Interviewer: The target is 6,7-dimethyl-8-ribityllumazine synthase from Bacteroidales.

Its sequence is: MSTILNTNGTALQVPQLMPQADGRFIIITADWNPKVTYALRDGATDVLEKAGVKPENIVCLSVPGTVELVNAAAVAIDSVKNGMPTAAVIVIGCVIRGDTPHFDYVCQIAAQGTAELNAKGKAPVIFGVLTVDNLQQALDRAGGVLGNKGAEAACAAIYMANFPHLL

The starting minibinder is: QLDPRLRAAALATFQQMKDDMESDYRGYRRRAEEEGTPEALAAYASYERYYNRHKRFFEDGVREYQ

The predicted pose of the binder on its target:
Amino acid sequence: MSTILNTNGTALQVPQLMPQADGRFIIITADWNPKVTYALRDGATDVLEKAGVKPENIVCLSVPGTVELVNAAAVAIDSVKNGMPTAAVIVIGCVIRGDTPHFDYVCQIAAQGTAELNAKGKAPVIFGVLTVDNLQQALDRAGGVLGNKGAEAACAAIYMANFPHLL
Amino acid sequence: QLDPRLRAAALATFQQMKDDMESDYRGYRRRAEEEGTPEALAAYASYERYYNRHKRFFEDGVREYQ
């Protein structure tokens, strides 16, 4: 896998992790709609490796659904393992309107929860949640014809992990 | 009232969701225009329905936190 594509079908530009931004990149994936969310996770993992994140610093964890992403991220942003702090958290989910009568509410909870965590000014939490009407729209953005939103989220995670060291 | 830091972060999140939807919409339009296949045209029409149904939700979110 030598090339990762963006939404317009051109090569996704993967930023390189700065040495001083090294840390754990924690991907928290909702198991709801796993065909979609696991593809997003895999796209994110591919980008992190391409960006120079060591495999031992790529942490993949699962939660049952999209609403659990916020709590898991809240725990993750402060976590340290073997002296290695969290460089960024990527939350991955997929909300398909036909799966829940509370589509807008679930989306709002996830977005507002992510915003609250980021306002704390700790490790960045990257919002990698797809919101679509149907499974095919989700698959198109999970490695299909419109690229991989998980890969794009990982690019943002690298950028934000580097950001404090550019100040 | 809302904490200014939380307000700014919420605005950024809703703006990102809106921008992602618009980027996807442009992606489907580009494919419909370039490929012109029944499948690409149908995908564009389907996403246009999603876009029209949800653009207000994201626009309202952005406006709420401006």
């Amino acid at each position: 896998m030598s090339t990762i594509l963006n939404t317009n079908g051109t090569a996704l530009q993967v930023p390189q992790l700065m040495p001083q931004a090294d840390g754990r990149f924690i991907i928290i994936t909702a198991d709801w709609n796993p065909k979609v969310t696991y593809a997003l996770r895999d796209g994110a993992t591919d980008v992190l490796e391409k960006a120079g994140v060591k495999p031992e610093n790529i942490v993949c964890l699962s939660v049952p659904g999209t609403v659990e992403l916020v709590n898991a991220a809240a725990v993750a942003i402060d976590s340290v393992k073997n002296g290695m702090p969290t460089a960024a958290v990527i939350v991955i989910g997929c909300v398909i309107r036909g799966d829940t009568p509370h589509f807008d509410y679930v989306c709002q909870i996830a977005a507002q929860g992510t915003a609250e965590l980021n306002a704390k000014g700790k490790a960045p939490v990257i919002f990698g949640v797809l919101t679509v009407d149907n499974l095919q729209q989700a698959l198109d953005r999970a490695g299909g014809v419109l690229g991989n939103k998980g890969a794009e989220a990982a690019c943002a995670a690298i950028y934000m992990a580097n950001f404090p060291h550019l100040l | 009232q809302l904490d200014p830091r939380l307000r700014a972060a919420a605005l950024a999140t809703f703006q990102q969701m809106k921008d992602d939807m618009e980027s996807d919409y442009r992606g489907y339009r580009r494919r419909a225009e370039e490929e012109g296949t029944p499948e690409a045209l149908a995908a564009y029409a389907s996403y246009e329905r999603y876009y029209n149904r949800h653009k207000r939700f994201f626009e309202d979110g952005v406006r709420e936190y401006q």

Designer: All the structures and outcomes we discuss are computed, and none comes from an experiment.

Interviewer: The first candidate is Phe57→Gln, in the binder's second helix. How does it fare?

Designer: It is predicted to be harmless, with no real gain, so the parent sequence stays. Phe57 rests against the target's Asp104, and glutamine hydrogen-bonds to it instead. Elsewhere, binder Phe14 settles against target Gln108, while binder Gln16 loses its hydrogen bond to the backbone of target Phe127 and binder His54 stops packing against target Arg97.

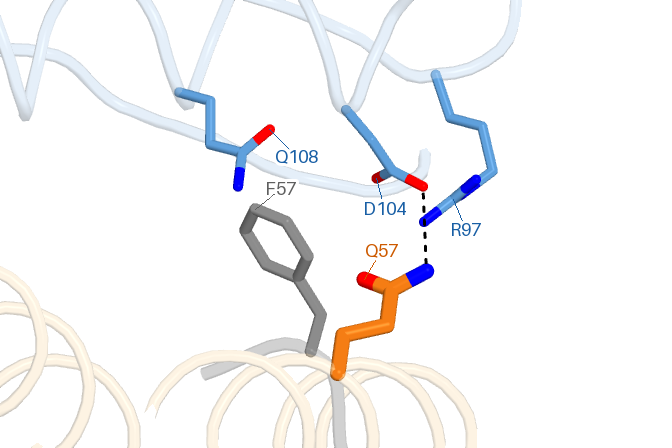
Phe57→Gln near target Arg97, Asp104 and Gln108, with the old side chain in gray, the new one in orange and target residues in blue. Dashes in these pictures mark polar contacts in a single prediction; the discussion ignores those that don't recur across predictions.

Interviewer: What about Tyr28→Phe + Arg53→Thr?

Designer: That candidate is a poorer predicted binder, with no reliable placement on the target. Tyr28, in the first helix, hydrogen-bonds to target Asp140 and lies against it and Leu146. Arg53, in the second, forms a salt bridge with target Asp133, though it also sits near the like-charged Arg97. The pair removes both a hydroxyl and a charge, and either could matter.

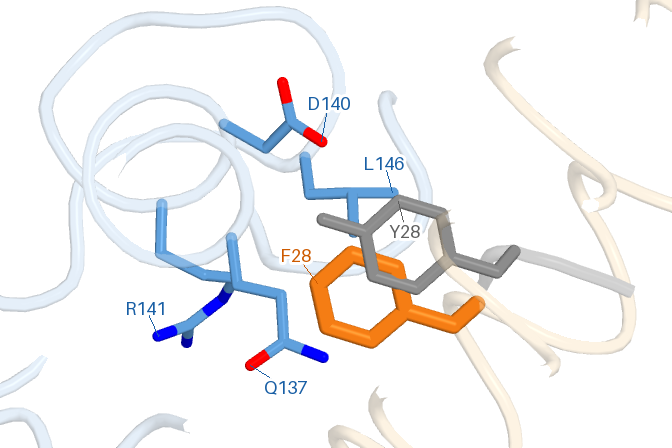
Tyr28→Phe with target Gln137, Asp140, Arg141 and Leu146.

Interviewer: And Phe57→His?

Designer: The prediction is essentially unchanged. Histidine only grazes target Asp104, and binder Ser23 picks up a hydrogen bond to target Thr7. Since glutamine is tolerated too, the phenyl ring seems dispensable in this parent sequence.

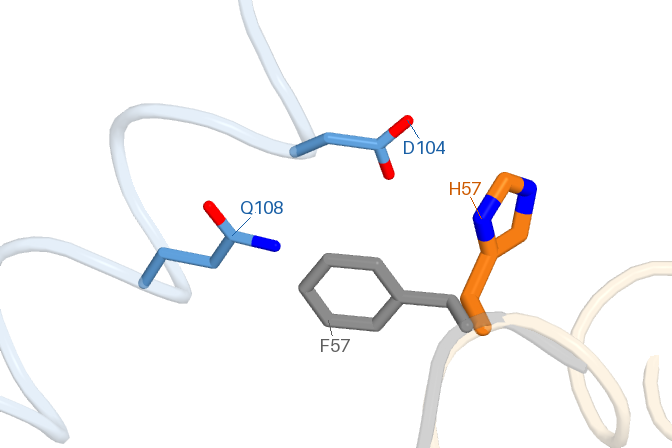
Phe57→His with target Asp104 and Gln108.

Interviewer: What does Tyr28→Lys do?

Designer: It brings a large predicted loss, and the binder has no dependable pose. Lysine could in principle pair with target Asp140, but a flexible, charged chain is probably a poor substitute for a ring that also covers Leu146.

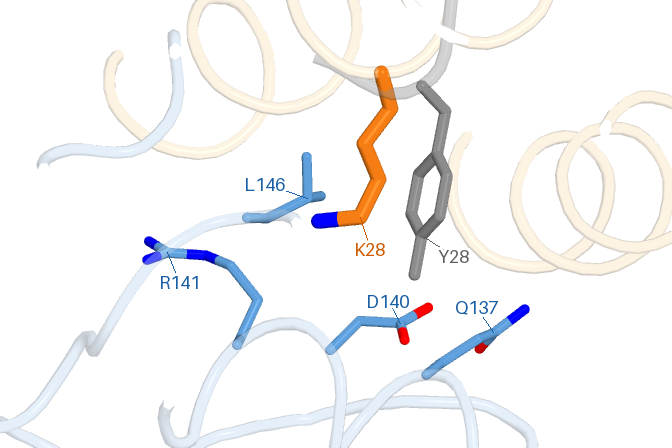
Tyr28→Lys laid onto the parent sequence's pose, with target Gln137, Asp140, Arg141 and Leu146.

Interviewer: How about Ala10→Lys + Met17→Asn, both in the first helix?

Designer: Together they are predicted to be very harmful, and the binder's position becomes uncertain. In the parent sequence, Ala10 just brushes target Ala115, and Met17 packs against target Phe127. A short, polar asparagine may abandon that hydrophobic contact, or lysine may crowd the interface; this candidate cannot separate the two.

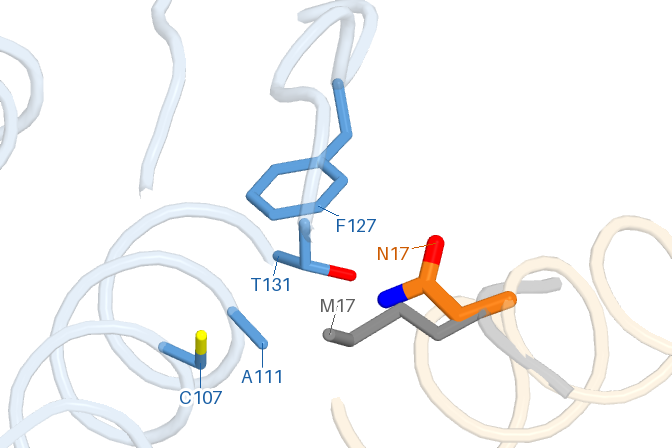
Met17→Asn laid onto the parent sequence's pose, with target Cys107, Ala111, Phe127 and Thr131.

Interviewer: And Tyr28→Asp?

Designer: It is a much poorer predicted binder, again without a trustworthy pose. Aspartate would bring negative charge near target Asp140 and offer little to Leu146. With both charges failing here, I infer that the site needs tyrosine's combination of a broad ring and a hydrogen-bond donor.

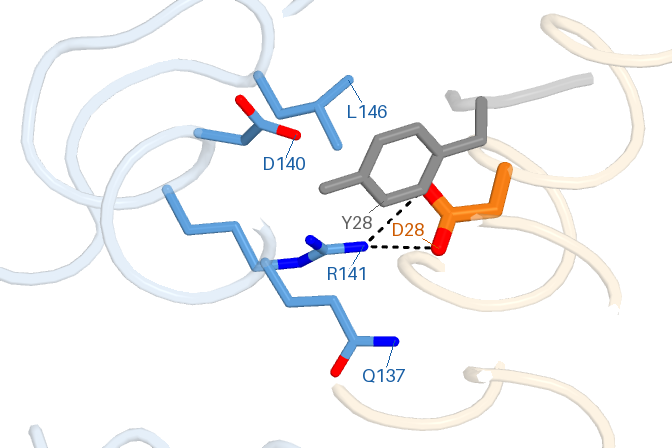
Tyr28→Asp with target Gln137, Asp140, Arg141 and Leu146.

Interviewer: What happens with Phe14→Trp, in the first helix?

Designer: That is a large predicted gain, and it becomes the parent sequence. Phenylalanine hardly reaches target Gln108 and Gln112, whereas tryptophan packs against Gln108 and Ala111. Binder Leu6 and Ala9 also come to rest on target Ala119, and binder Met17 on target Ala111. The larger ring probably fills spare room and seats the helix more snugly against the target's alanine-rich helix.

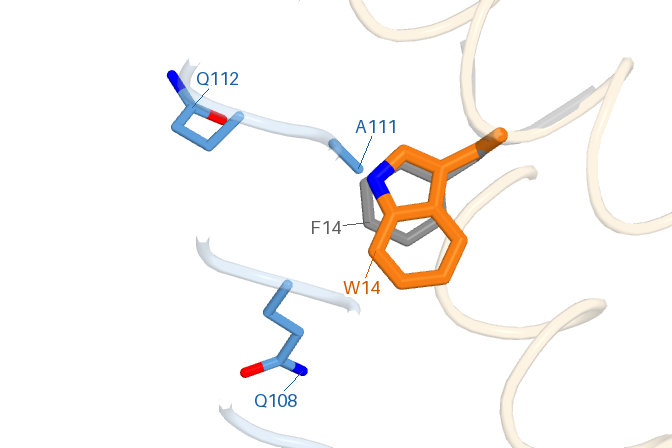
Phe14→Trp with target Gln108, Ala111 and Gln112.

Interviewer: With Trp14 in place, what does Ala10→Asn do?

Designer: It is predicted to be harmless, but is not carried forward. Asparagine makes fuller contact with target Ala115 than alanine does, and the hydrogen bond from binder Ser23 to target Thr7 appears again. Added contacts do not necessarily improve a design.

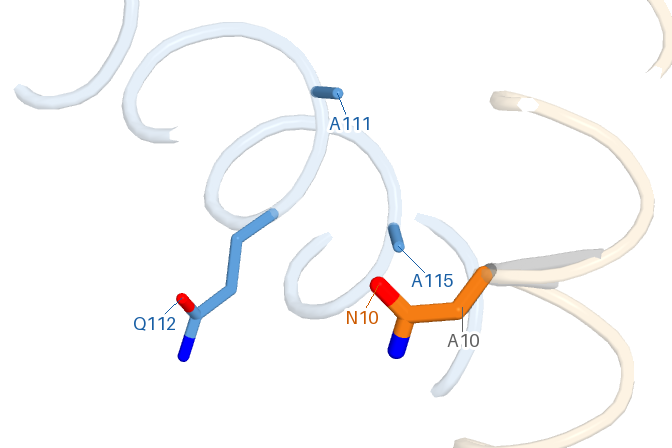
Ala10→Asn with target Ala111, Gln112 and Ala115.

Interviewer: And Tyr50→Asn, in the second helix?

Designer: The result is a predicted loss. Tyrosine lies across target Thr131, Val132 and Asp133, hydrogen-bonding to the backbone and side chain of Thr131. Asparagine hydrogen-bonds to Asp133 and packs against it alone. Farther away, binder Arg5 lets go of target Ala119, and binder Leu6 of target Ala115. A small polar group apparently cannot replace the ring's reach.

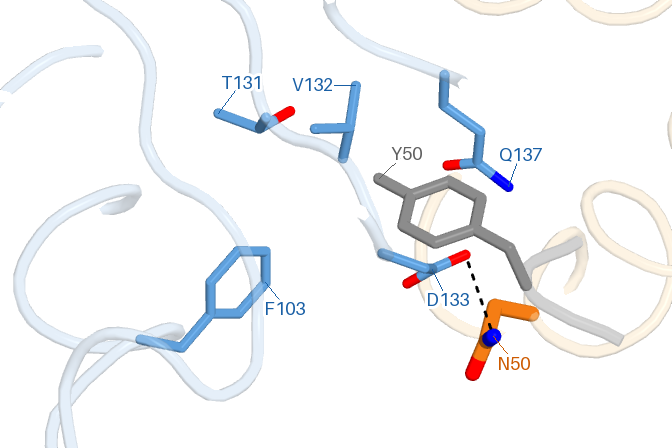
Tyr50→Asn with target Phe103, Thr131, Val132, Asp133 and Gln137.

Interviewer: How does Ala9→Lys + Gln16→Asn fare?

Designer: This is a much poorer predicted binder. Ala9 fits against target Ala115 and Ala119, while lysine only skims Asn118, Gly121 and Lys122. The shorter Asn16 loses the hydrogen bond to the backbone of target Phe127, and binder His54 leaves target Phe103. I suspect lysine is too bulky, since the Gln16 bond also disappears harmlessly with Phe57→Gln, but neither mutation appears alone.

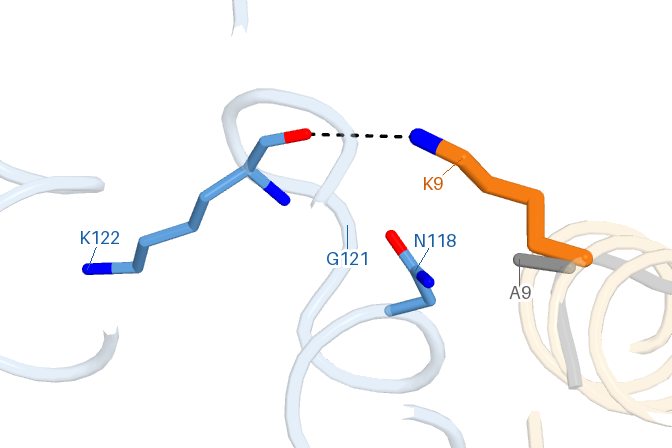
Ala9→Lys with the parent binder laid onto the new pose, showing target Asn118, Gly121 and Lys122.

Interviewer: What about Arg5→Lys, near the start of the first helix?

Designer: It makes no appreciable predicted difference, so Arg5 stays. Arginine packs against target Ala119 and hydrogen-bonds to its backbone, while lysine makes only glancing contact. Those interactions at the edge of the interface seem to contribute little.

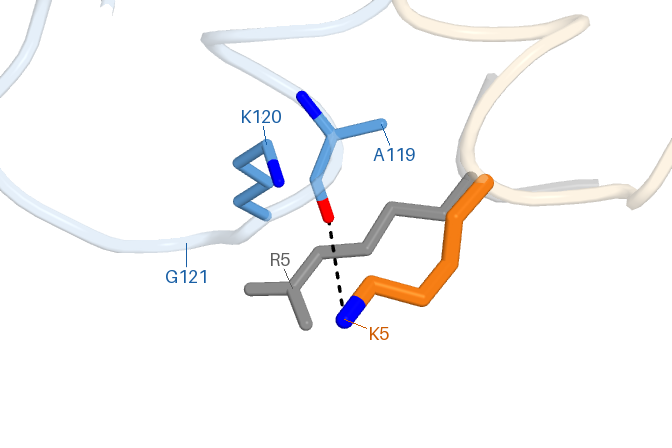
Arg5→Lys with target Ala119, Lys120 and Gly121.

Interviewer: And Ala9→Ser + Tyr28→Leu?

Designer: The pair is predicted to be harmful. Serine keeps alanine's packing and adds a hydrogen bond to the backbone of target Ala115, and the backbone of binder Ser46 gains one to target Gln137. Leucine still meets target Leu146 but gives up Asp140. That is the likelier cause, given the other Tyr28 replacements, though serine may share the responsibility.

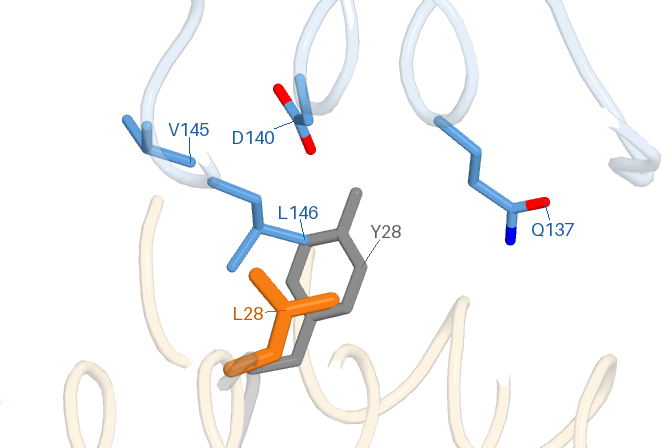
Tyr28→Leu with target Gln137, Asp140, Val145 and Leu146.

Interviewer: What does Asp20→Gln do in the first helix?

Designer: It gives a poorer predicted binder. Aspartate forms a salt bridge with target Lys149. Glutamine still hydrogen-bonds to that lysine and packs against it, but is neutral, which suggests the negative charge itself matters.

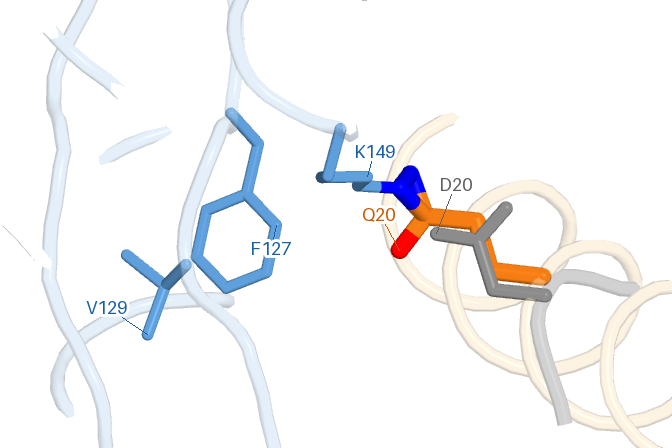
Asp20→Gln with target Phe127, Val129 and Lys149.

Interviewer: How about Arg31→Ala + Tyr50→Val?

Designer: They produce a large predicted loss, and the binder shifts on the target. Arg31, in the first helix, leans on target Val145, a contact alanine does not maintain. Val50 touches target Val132 and Asp133 but loses Thr131. Binder Thr13 gains contacts with target Thr114, Ala115 and Asn118, while binder Arg5 and Leu6 lose the same ones as with Tyr50→Asn. Removing the tyrosine probably contributes, but Arg31's share is unknown.

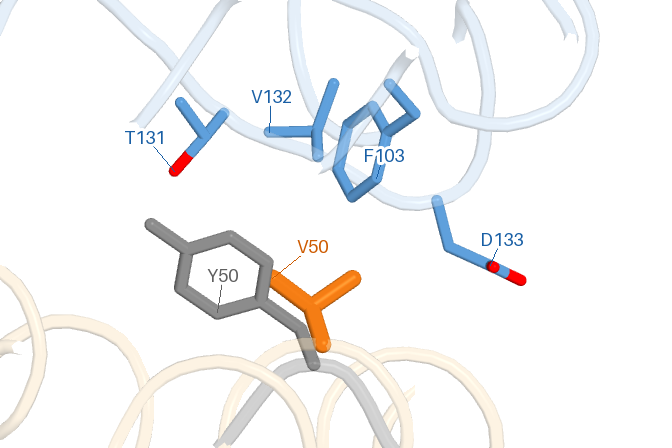
Tyr50→Val with the parent binder laid onto the new pose, showing target Phe103, Thr131, Val132 and Asp133.

Interviewer: And His54→Ser, in the second helix?

Designer: It is predicted to be helpful and joins Trp14 in the parent sequence. Serine keeps the hydrogen bond to target Arg97 but drops histidine's packing against Arg97 and Phe103. Binder Tyr50 loses its packing and side-chain hydrogen bond with target Thr131, keeping the backbone bond. Binder Ser23 bonds to target Thr7, but it does that in neutral candidates too. The contacts do not really explain this gain; perhaps the smaller residue relieves crowding.

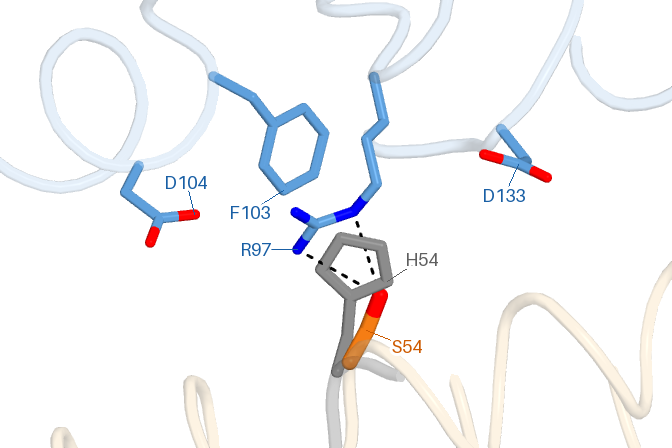
His54→Ser with target Arg97, Phe103, Asp104 and Asp133.

Interviewer: What comes of Thr13→Ile + Gly61→Gln?

Designer: This is a better predicted binder, and both mutations are kept. Thr13, in the first helix, packs against target Ala111 and Phe127; the more hydrophobic isoleucine extends that to Thr114 and Ala115. Gly61 has no lasting target contact, and glutamine only brushes Gln108, though it may steady the second helix. Binder Trp14 and Met17 now reach target Cys107, with Met17 leaving Ala111, and binder Tyr50 regains its side-chain bond to target Thr131. Better packing is plausible, but neither mutation can take sole credit.

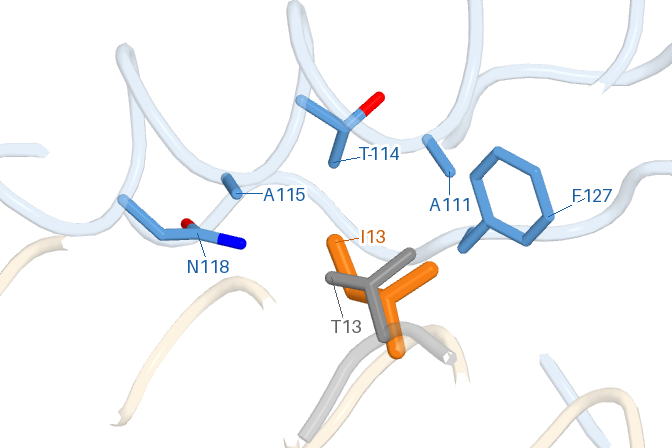
Thr13→Ile with target Ala111, Thr114, Ala115, Asn118 and Phe127.

Interviewer: Which design is best overall?

Designer: The one carrying Thr13→Ile + Phe14→Trp + His54→Ser + Gly61→Gln. It is a much better predicted binder than the start, with a confidently modelled interface.

Its sequence is: QLDPRLRAAALAIWQQMKDDMESDYRGYRRRAEEEGTPEALAAYASYERYYNRSKRFFEDQVREYQ

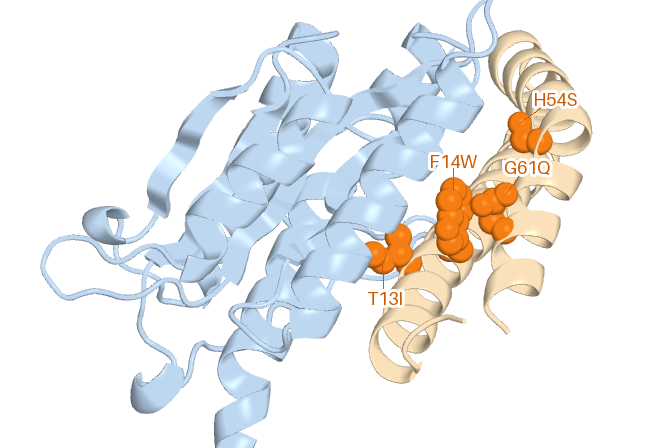
The whole final complex, with the target in pale blue, the binder in pale orange and the side chains that differ from the start as orange spheres.

Interviewer: So what does this target want from a binder?

Designer: The predictions favor close hydrophobic packing along the target's helix from Cys107 to Ala119 and against Phe127. On the binder, that means tryptophan at 14, the clearest single gain. Isoleucine at 13, methionine at 17 and a small residue at 9 also look suitable, although their evidence comes from paired mutations.

Around that patch, they favor the binder's Tyr28 against target Asp140 and Leu146, its Tyr50 across target Thr131 to Asp133, and its negatively charged Asp20 facing target Lys149. At binder position 54, a small hydrogen-bonding residue suits target Arg97. Binder positions 5, 10 and 57 tolerate the single substitutions tried.

The changes to avoid, by these predictions, are putting a charge at 28, shrinking either of those tyrosines and neutralizing Asp20. Lysine at 9 or 10 and asparagine at 17 also deserve caution.